A tryptophan in a surface loop, with acidic side chains around it, marks the binding site on this target, a YbhB/YbcL family Raf kinase inhibitor-like protein from the Terrabacteria group. All structures and outcomes here are computed predictions, not assay measurements.

Target sequence: MNEVPENAAAEKELTGVEGTRPWTLTSPAFESGDTIPAKYTEDGEDVSPPLTFADLPPDTAELALICHDPDAPREGGWTHWVVYGMDPSLQGLPEAIPSDERVEEPALIQGENSWGETGYGGPAPPPGKPHRYQFTLYALSERLNLDPGVTKDELEAAVEGRIIGQAMLEGLYGR

Starting minibinder, 75 residues: QKEIYKKMTGSELVAEFKRLIILFFTSPTEERLEILKQLFAVARELKKKGVITAEQHEKIRLQLKEWPKRYIPPV

This is the structural model for those sequences.
Amino acid sequence: MNEVPENAAAEKELTGVEGTRPWTLTSPAFESGDTIPAKYTEDGEDVSPPLTFADLPPDTAELALICHDPDAPREGGWTHWVVYGMDPSLQGLPEAIPSDERVEEPALIQGENSWGETGYGGPAPPPGKPHRYQFTLYALSERLNLDPGVTKDELEAAVEGRIIGQAMLEGLYGR
Amino acid sequence: QKEIYKKMTGSELVAEFKRLIILFFTSPTEERLEILKQLFAVARELKKKGVITAEQHEKIRLQLKEWPKRYIPPV
Repeated sequence: MNEVPENAAAEKELTGVEGTRPWTLTSPAFESGDTIPAKYTEDGEDVSPPLTFADLPPDTAELALICHDPDAPREGGWTHWVVYGMDPSLQGLPEAIPSDERVEEPALIQGENSWGETGYGGPAPPPGKPHRYQFTLYALSERLNLDPGVTKDELEAAVEGRIIGQAMLEGLYGR
Repeated sequence: QKEIYKKMTGSELVAEFKRLIILFFTSPTEERLEILKQLFAVARELKKKGVITAEQHEKIRLQLKEWPKRYIPPV
């Protein structure tokens, strides 16, 4: 009977499944579960919010981030932001990342949102219930080497098997 | 779709952009999002080929960004 090795393997599996670390991705502009300020939405300046990264797994080689609205009245939801090519030494992102495919300060690469635009597009929900806007940060074990302009689905395929940590910041916005 | 635009000349891309504008406004509402994605893609390629400047591209991008607010159901 190999209870210790089997129990250790099962515990590691369960810990990995539990793996979201809420304190590795935060924003100075809003707390998780709170309303996203209008500045970062179509009702305001429509610029990306500031983000803070903390407590990344050791051996992280690259960071990637997706902002996705699962509540949009479209199959598969709506993707607001696709970011990758970020060095793990970055401690966050300032607000108002420009909509360039390659940004130099901070260094990052941007993909295509669900409007077909490069970079961030802010919340624009129909009148009614607030939608959830989920910013998910992925810590990756190796660099992806992707060109600009990939979609959420393409990024998710590229990170498969390479995720060694992830965290979510969830904001709400309603009209 | 993006690969097709990379193979076009500058003049072909200008013509395609104009065609897509007309198509956007003459198509049913449910088709407009896909046409908008194509407009963004052609505009990026016009910039990459030097047909338009970065400043001209930014002006076009901002104009296209306003179209969903008026002409496509909110998301």

The target's Trp115 is covered by the binder's Leu33, Lys37 and Phe40 from helix 3, Pro68 from helix 4, and the terminal Val75. Around this patch, binder lysines and arginines pair with the target's Asp46, Glu101, Glu112 and Glu117. Each trial makes changes to the running best, initially this starting binder.

## Trial 1: L33W/K65H

With L33W/K65H, the modelled interface deteriorates sharply. The binder's Leu33 lay against the target's Trp78 and Trp115, while its Lys65, on helix 4, bridged Asp46 and Glu117. The variant has no reliable pose; an indole may crowd the tryptophans, and a mostly neutral histidine would replace the charge poorly.

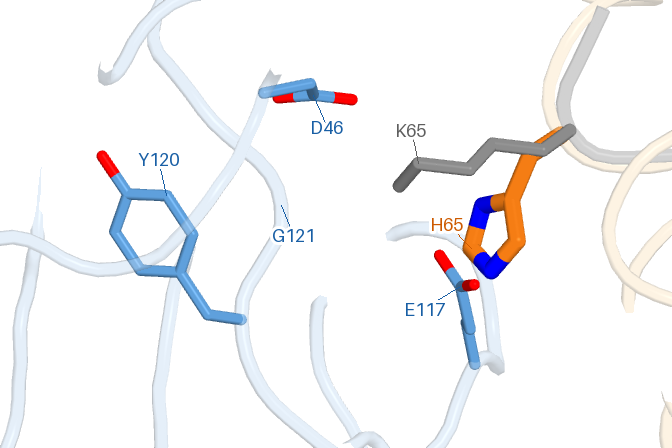
K65H on the earlier pose, with the old side chain gray, the new one orange, and target Asp46 and Glu117 blue. Throughout, dashed lines are the polar contacts of just the one model drawn; some don't hold up in repeat predictions, and the text doesn't count them.

## Trial 2: K69M/V75L

K69M/V75L is far inferior by the score. The pose shifts, and binder position 69, on helix 4, leaves the target's Glu42 for Pro126. Leu75 loses valine's packing against target Trp78 and Trp115 and its backbone hydrogen bond to Ala124. New salt bridges elsewhere apparently cannot offset the loosened tail.

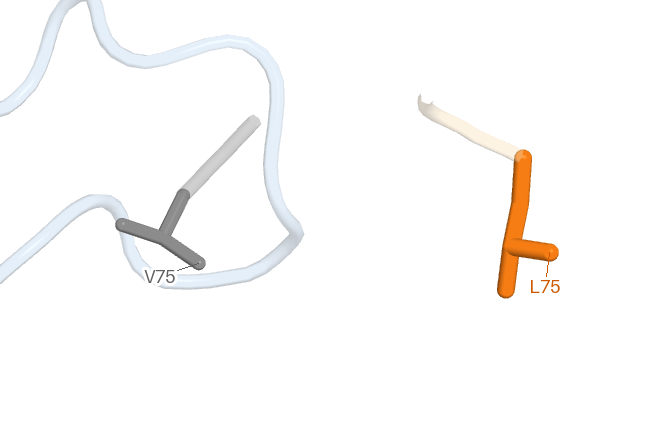
V75L, with the old binder laid onto the new pose and no target residue near enough to draw.

## Trial 3: R44E/I72A

The changes R44E/I72A bring a large deterioration in the modelled interface, leaving the binder's placement uncertain. Its Arg44, on helix 3, engaged the target's Glu112 and Gly116 backbone, whereas its Ile72, in the tail, only grazed Arg74. Glutamate at 44 probably turns attraction into repulsion.

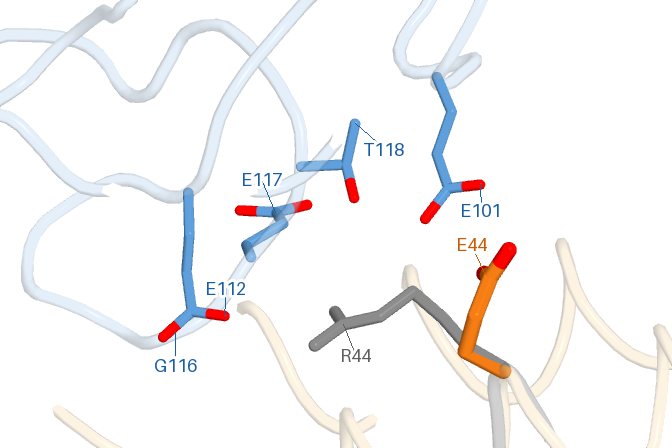
R44E on the earlier pose, with target Glu112 and Gly116.

## Trial 4: K2R/K65E

By the score, K2R/K65E is much inferior. No dependable pose emerges. Arginine could in principle preserve the salt bridge from helix 1 to the target's Glu112, so suspicion falls on Glu65, an acid facing target Asp46 and Glu117.

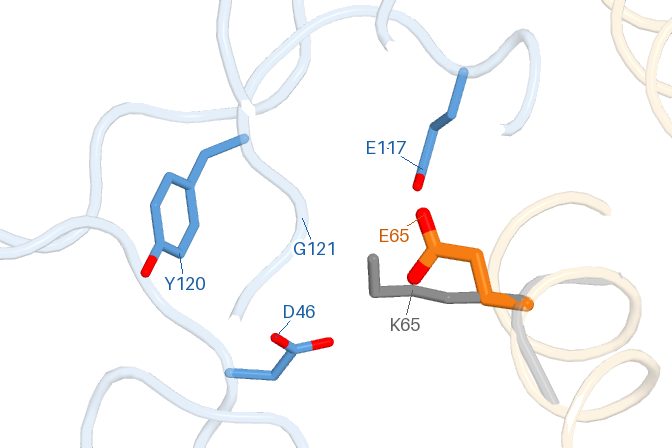
K65E on the earlier pose, beside target Asp46 and Glu117.

## Trial 5: E58R/V75L

The modelled interface deteriorates badly under E58R/V75L, and the docking becomes unclear. The binder's Glu58, on helix 4, had no stable partner, while its Val75 rested against both target tryptophans. A second setback involving leucine suggests that this spot prefers the shorter valine.

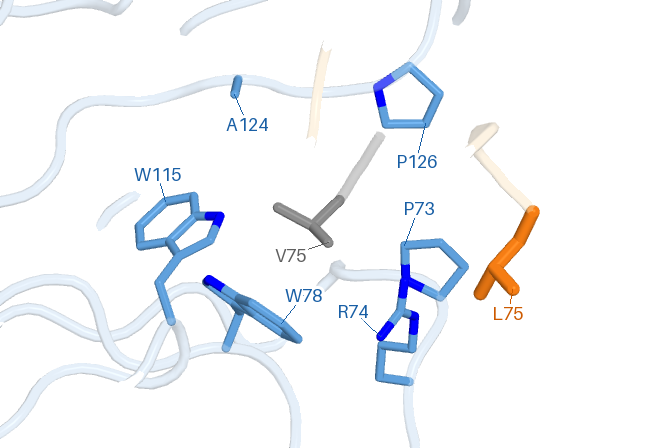
V75L on the earlier pose, among target Trp78, Trp115 and Ala124.

## Trial 6: R44S/K65Y

R44S/K65Y also proves far inferior by the score. It removes the charges that paired with the target's Glu112, Asp46 and Glu117. The new contacts cannot be trusted, but neither hydroxyl group can supply a salt bridge.

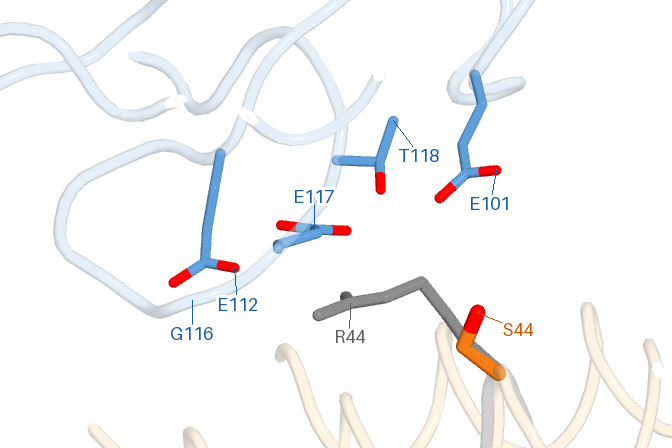
R44S on the earlier pose, near target Glu112 and Gly116.

## Trial 7: P68W/K69Y

After P68W/K69Y, the modelled interface deteriorates severely. These helix 4 positions touched the target's Trp115 and Glu42, respectively. Two adjacent aromatic side chains may be too bulky here, though the pose is too uncertain to confirm it.

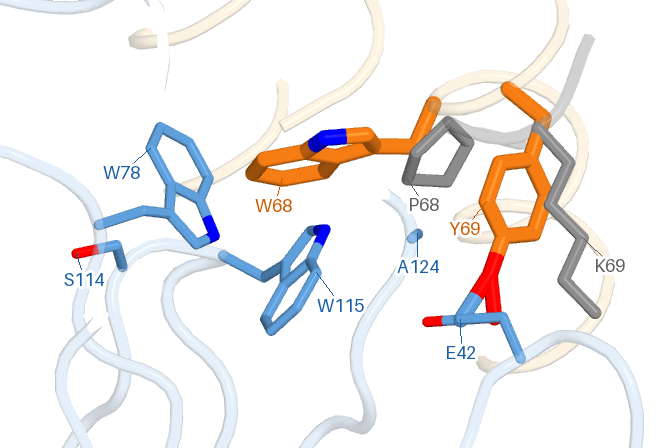
P68W/K69Y, with target Glu42, Trp78 and Trp115.

## Trial 8: K2R/K65M

The pair K2R/K65M is greatly inferior by the score and yields no settled pose. Arg2 keeps the charge that met target Glu112; Met65 keeps roughly lysine's shape but cannot pair with target Asp46 and Glu117. Charge at 65 seems important, although the change at 2 could contribute.

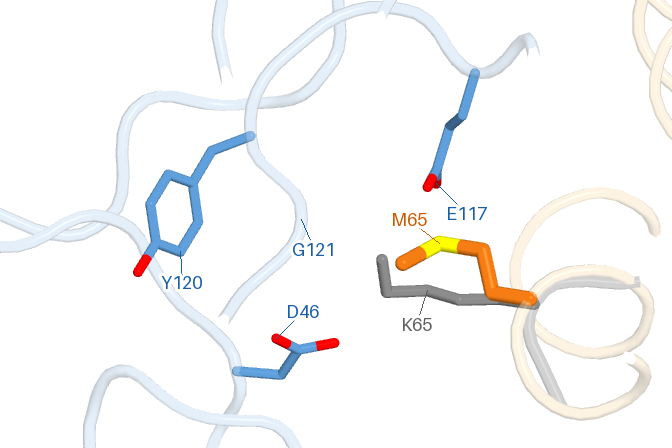
K65M on the earlier pose, facing target Asp46 and Glu117.

## Trial 9: F40Y/K69E

With F40Y/K69E, the modelled interface deteriorates steeply and the binder cannot be placed reliably. Its Phe40 lay across the target's Trp115, Gly116 and Glu117, and its Lys69 against Glu42. Tyrosine adds only a hydroxyl, whereas glutamate could repel that neighbouring acid.

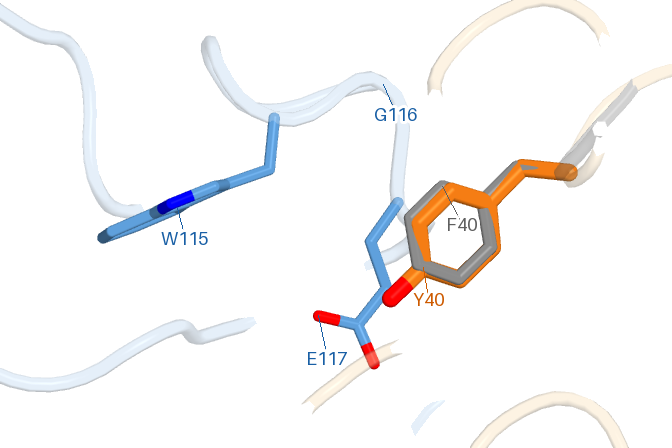
F40Y on the earlier pose, over target Trp115, Gly116 and Glu117.

## Trial 10: K37Y/F40N

K37Y/F40N comes out far inferior by the score. Both original helix 3 residues covered the target's Trp115 and Gly116. No convincing arrangement replaces theirs, plausibly because small, polar asparagine cannot provide a phenyl ring's packing surface.

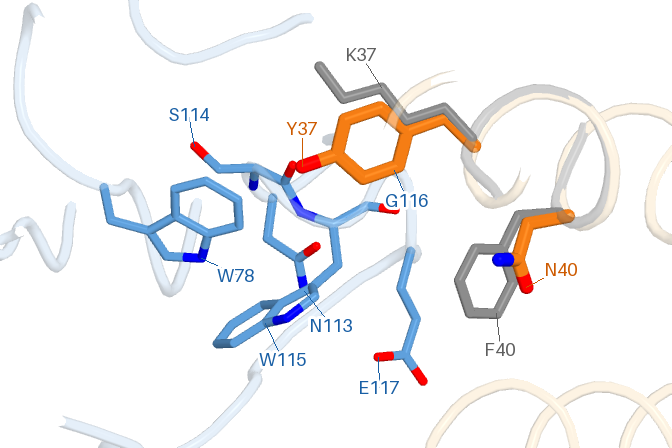
K37Y/F40N on the earlier pose, with target Trp115 and Gly116.

## Trial 11: K48N/V75W

A large deterioration of the modelled interface follows K48N/V75W, with the pose left in doubt. Asparagine gives up helix 3's salt bridge to the target's Glu101, and tryptophan may overfill valine's place beside target Trp78 and Trp115.

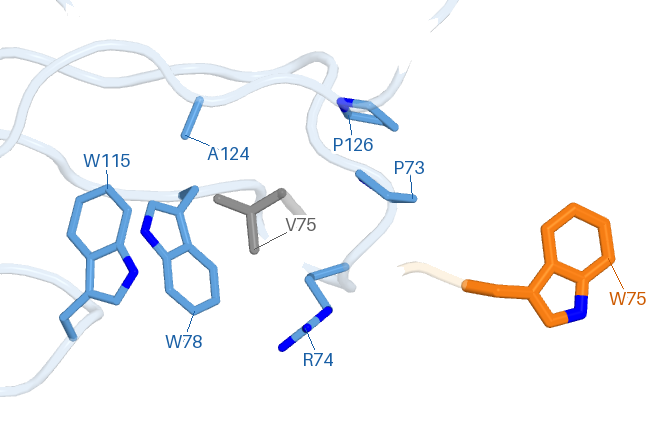
V75W on the earlier pose, beside target Trp78, Trp115 and Ala124.

## Trial 12: R44P/K48M

By the score, R44P/K48M is markedly inferior. The charges facing the target's Glu112 and Glu101 are both gone, and proline may also distort helix 3. Without a credible pose, these effects cannot be separated.

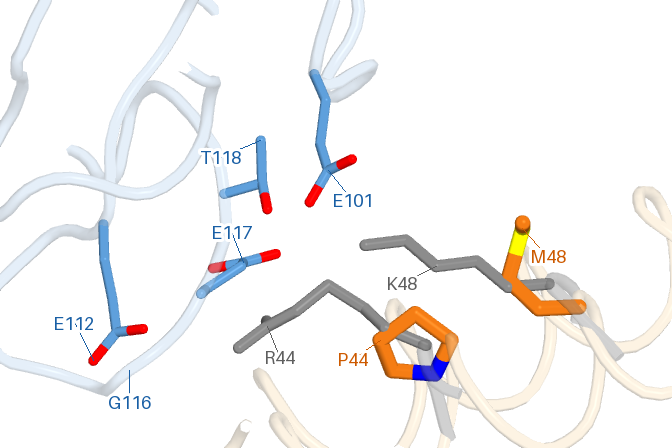
R44P/K48M on the earlier pose, with target Glu101 and Glu112.

## Trial 13: P73A/P74M

P73A/P74M makes the modelled interface deteriorate greatly. The binder's Pro73 brushed target Arg74, and its Pro74 leaned on target Pro126. The new contacts are unresolved; losing both prolines may free a tail that needs to be stiff.

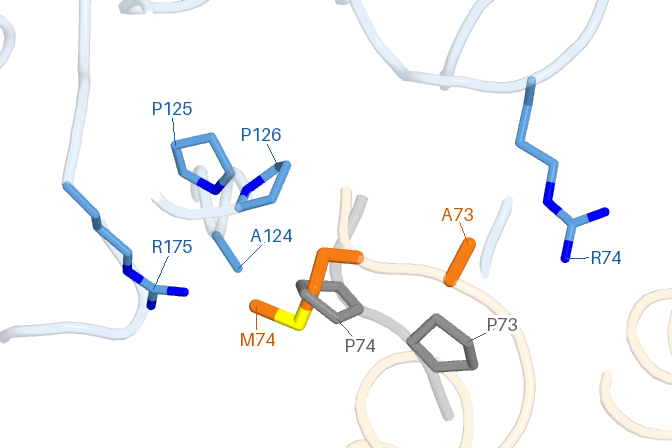
P73A/P74M, with target Arg74, Pro125 and Pro126.

## Trial 14: K2Q/P74V

The variant K2Q/P74V is far inferior by the score and has no well-defined placement. Glutamine forfeits the salt bridge to target Glu112, and valine replaces the ring that met target Pro126. Either loss could be responsible.

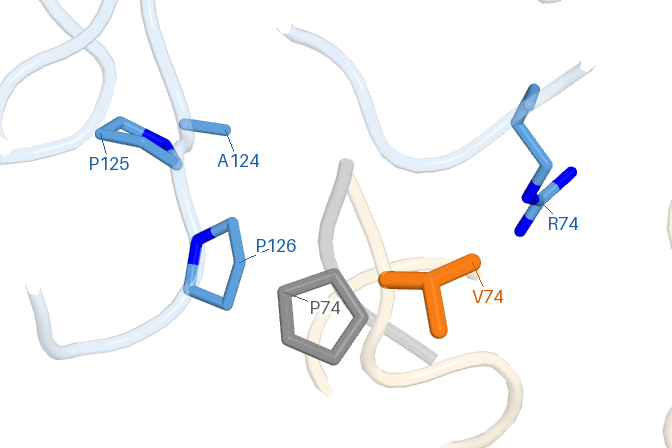
P74V on the earlier pose, near target Pro125 and Pro126.

## Trial 15: A15I/F40Y

With A15I/F40Y, the modelled interface improves, and both changes enter the running best. The binder's Tyr40 covers target Trp115, Gly116 and Glu117 just as phenylalanine did, while position 15, on helix 2, makes no lasting contact before or after. The contacts therefore leave the gain unexplained. Tyrosine is evidently acceptable in this setting, which points toward K69E as the trouble in trial 9.

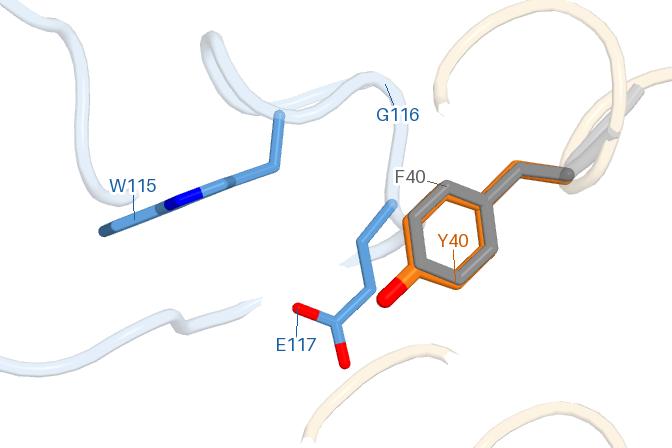
F40Y, with target Trp115, Gly116 and Glu117.

## Trial 16: I52V/E66S

I52V/E66S is superior by the score and is carried forward. Neither loop position 52 nor helix 4 position 66 holds the target steadily in either design, but the binder's Arg61 gains a hydrogen bond to target Ser99. The effect seems indirect: helix 4 may settle differently, or shedding a negative charge may suit this acidic surface.

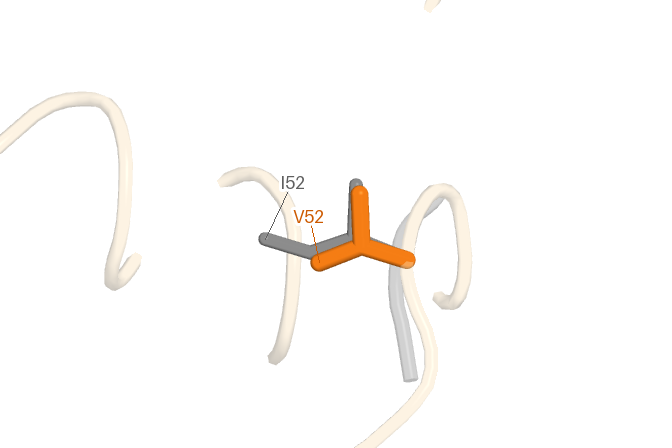
I52V, with no target residue close enough to draw.

## Trial 17: P68A/I72L

Under P68A/I72L the modelled interface improves, giving a new running best. The binder's Ala68 only skims the target's Trp115, where proline packed, and position 72 still lacks a steady partner. Binder Leu36 takes over from Leu33 against that tryptophan, and binder Lys47 gains a salt bridge to target Asp100.

Meanwhile, the binder's Lys65 loses its packing against target Glu117 and a hydrogen bond to the Tyr120 backbone, but keeps its salt bridges. A smaller residue at 68 may let helix 3 seat better, though neither change is tested alone.

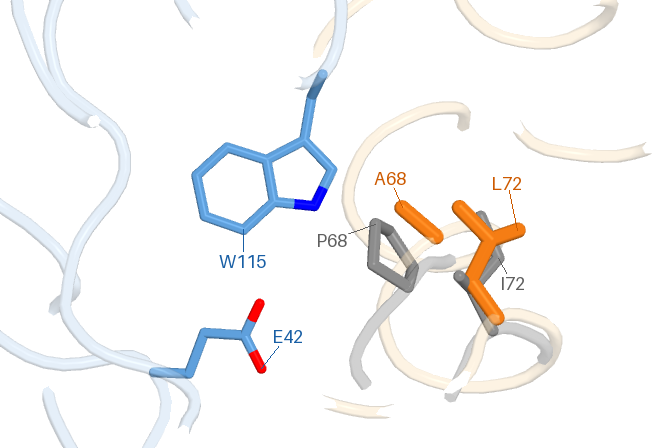
P68A/I72L, with target Glu42 and Trp115.

## Trial 18: R61K/P74N

R61K/P74N is inferior by the score and is not kept. On helix 4, the binder's Lys61 hydrogen-bonds to target Ser99 but loses arginine's salt bridge to Glu117. Its Asn74 retains contact with target Pro126 and adds Pro125 and a hydrogen bond to Arg175. The target's Asp100, however, loses binder Lys47 and now lies near binder Glu58. The electrostatic costs probably outweigh the tail's extra contacts.

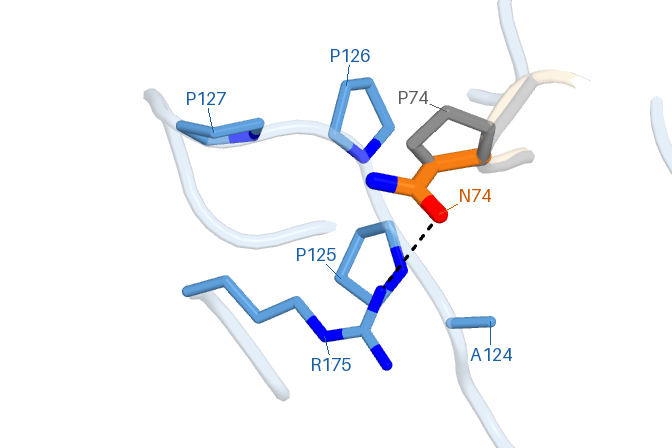
P74N, with target Pro125, Pro126 and Arg175.

## The resulting design

The overall best is the trial 17 design, carrying A15I/F40Y/I52V/E66S/P68A/I72L. It is far superior to the start by the score, and its interface is predicted with confidence.

Final sequence: QKEIYKKMTGSELVIEFKRLIILFFTSPTEERLEILKQLYAVARELKKKGVVTAEQHEKIRLQLKSWAKRYLPPV

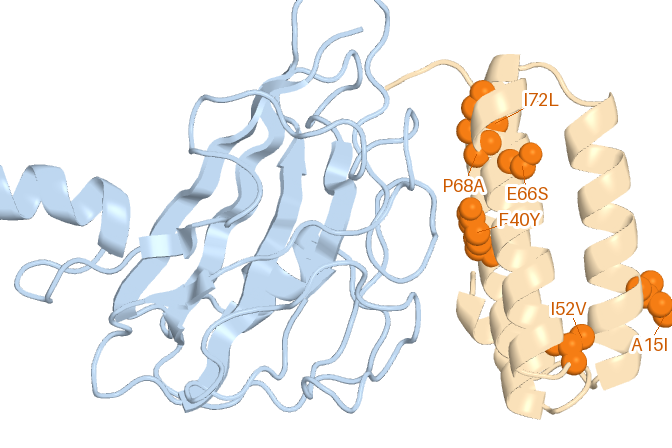
The final complex, with the target pale blue, the binder pale orange, and side chains that differ from the start as orange spheres.

## What this target wants

The predictions favor a close-fitting cover over the target's Trp78, Trp115 and Gly116: binder leucines at 33 and 36, lysine at 37, an aromatic ring at 40, and a compact valine at 75 whose backbone meets target Ala124. Alanine suffices at binder position 68, and every variant replacing Pro74 fares worse.

Around that core, they favor positive binder side chains facing target acids: Lys2 and Arg44 for Glu112, Lys47 for Asp100, Lys48 for Glu101, Arg61 for Glu117, and Lys65 for Asp46 and Glu117, with Lys69 lying against Glu42. Because changes come in pairs, these individual preferences remain inferences. Together they argue against neutralizing or reversing those charges, or adding bulk at 33, 68 or 75, and for modest changes that preserve both the aromatic contact and its basic rim.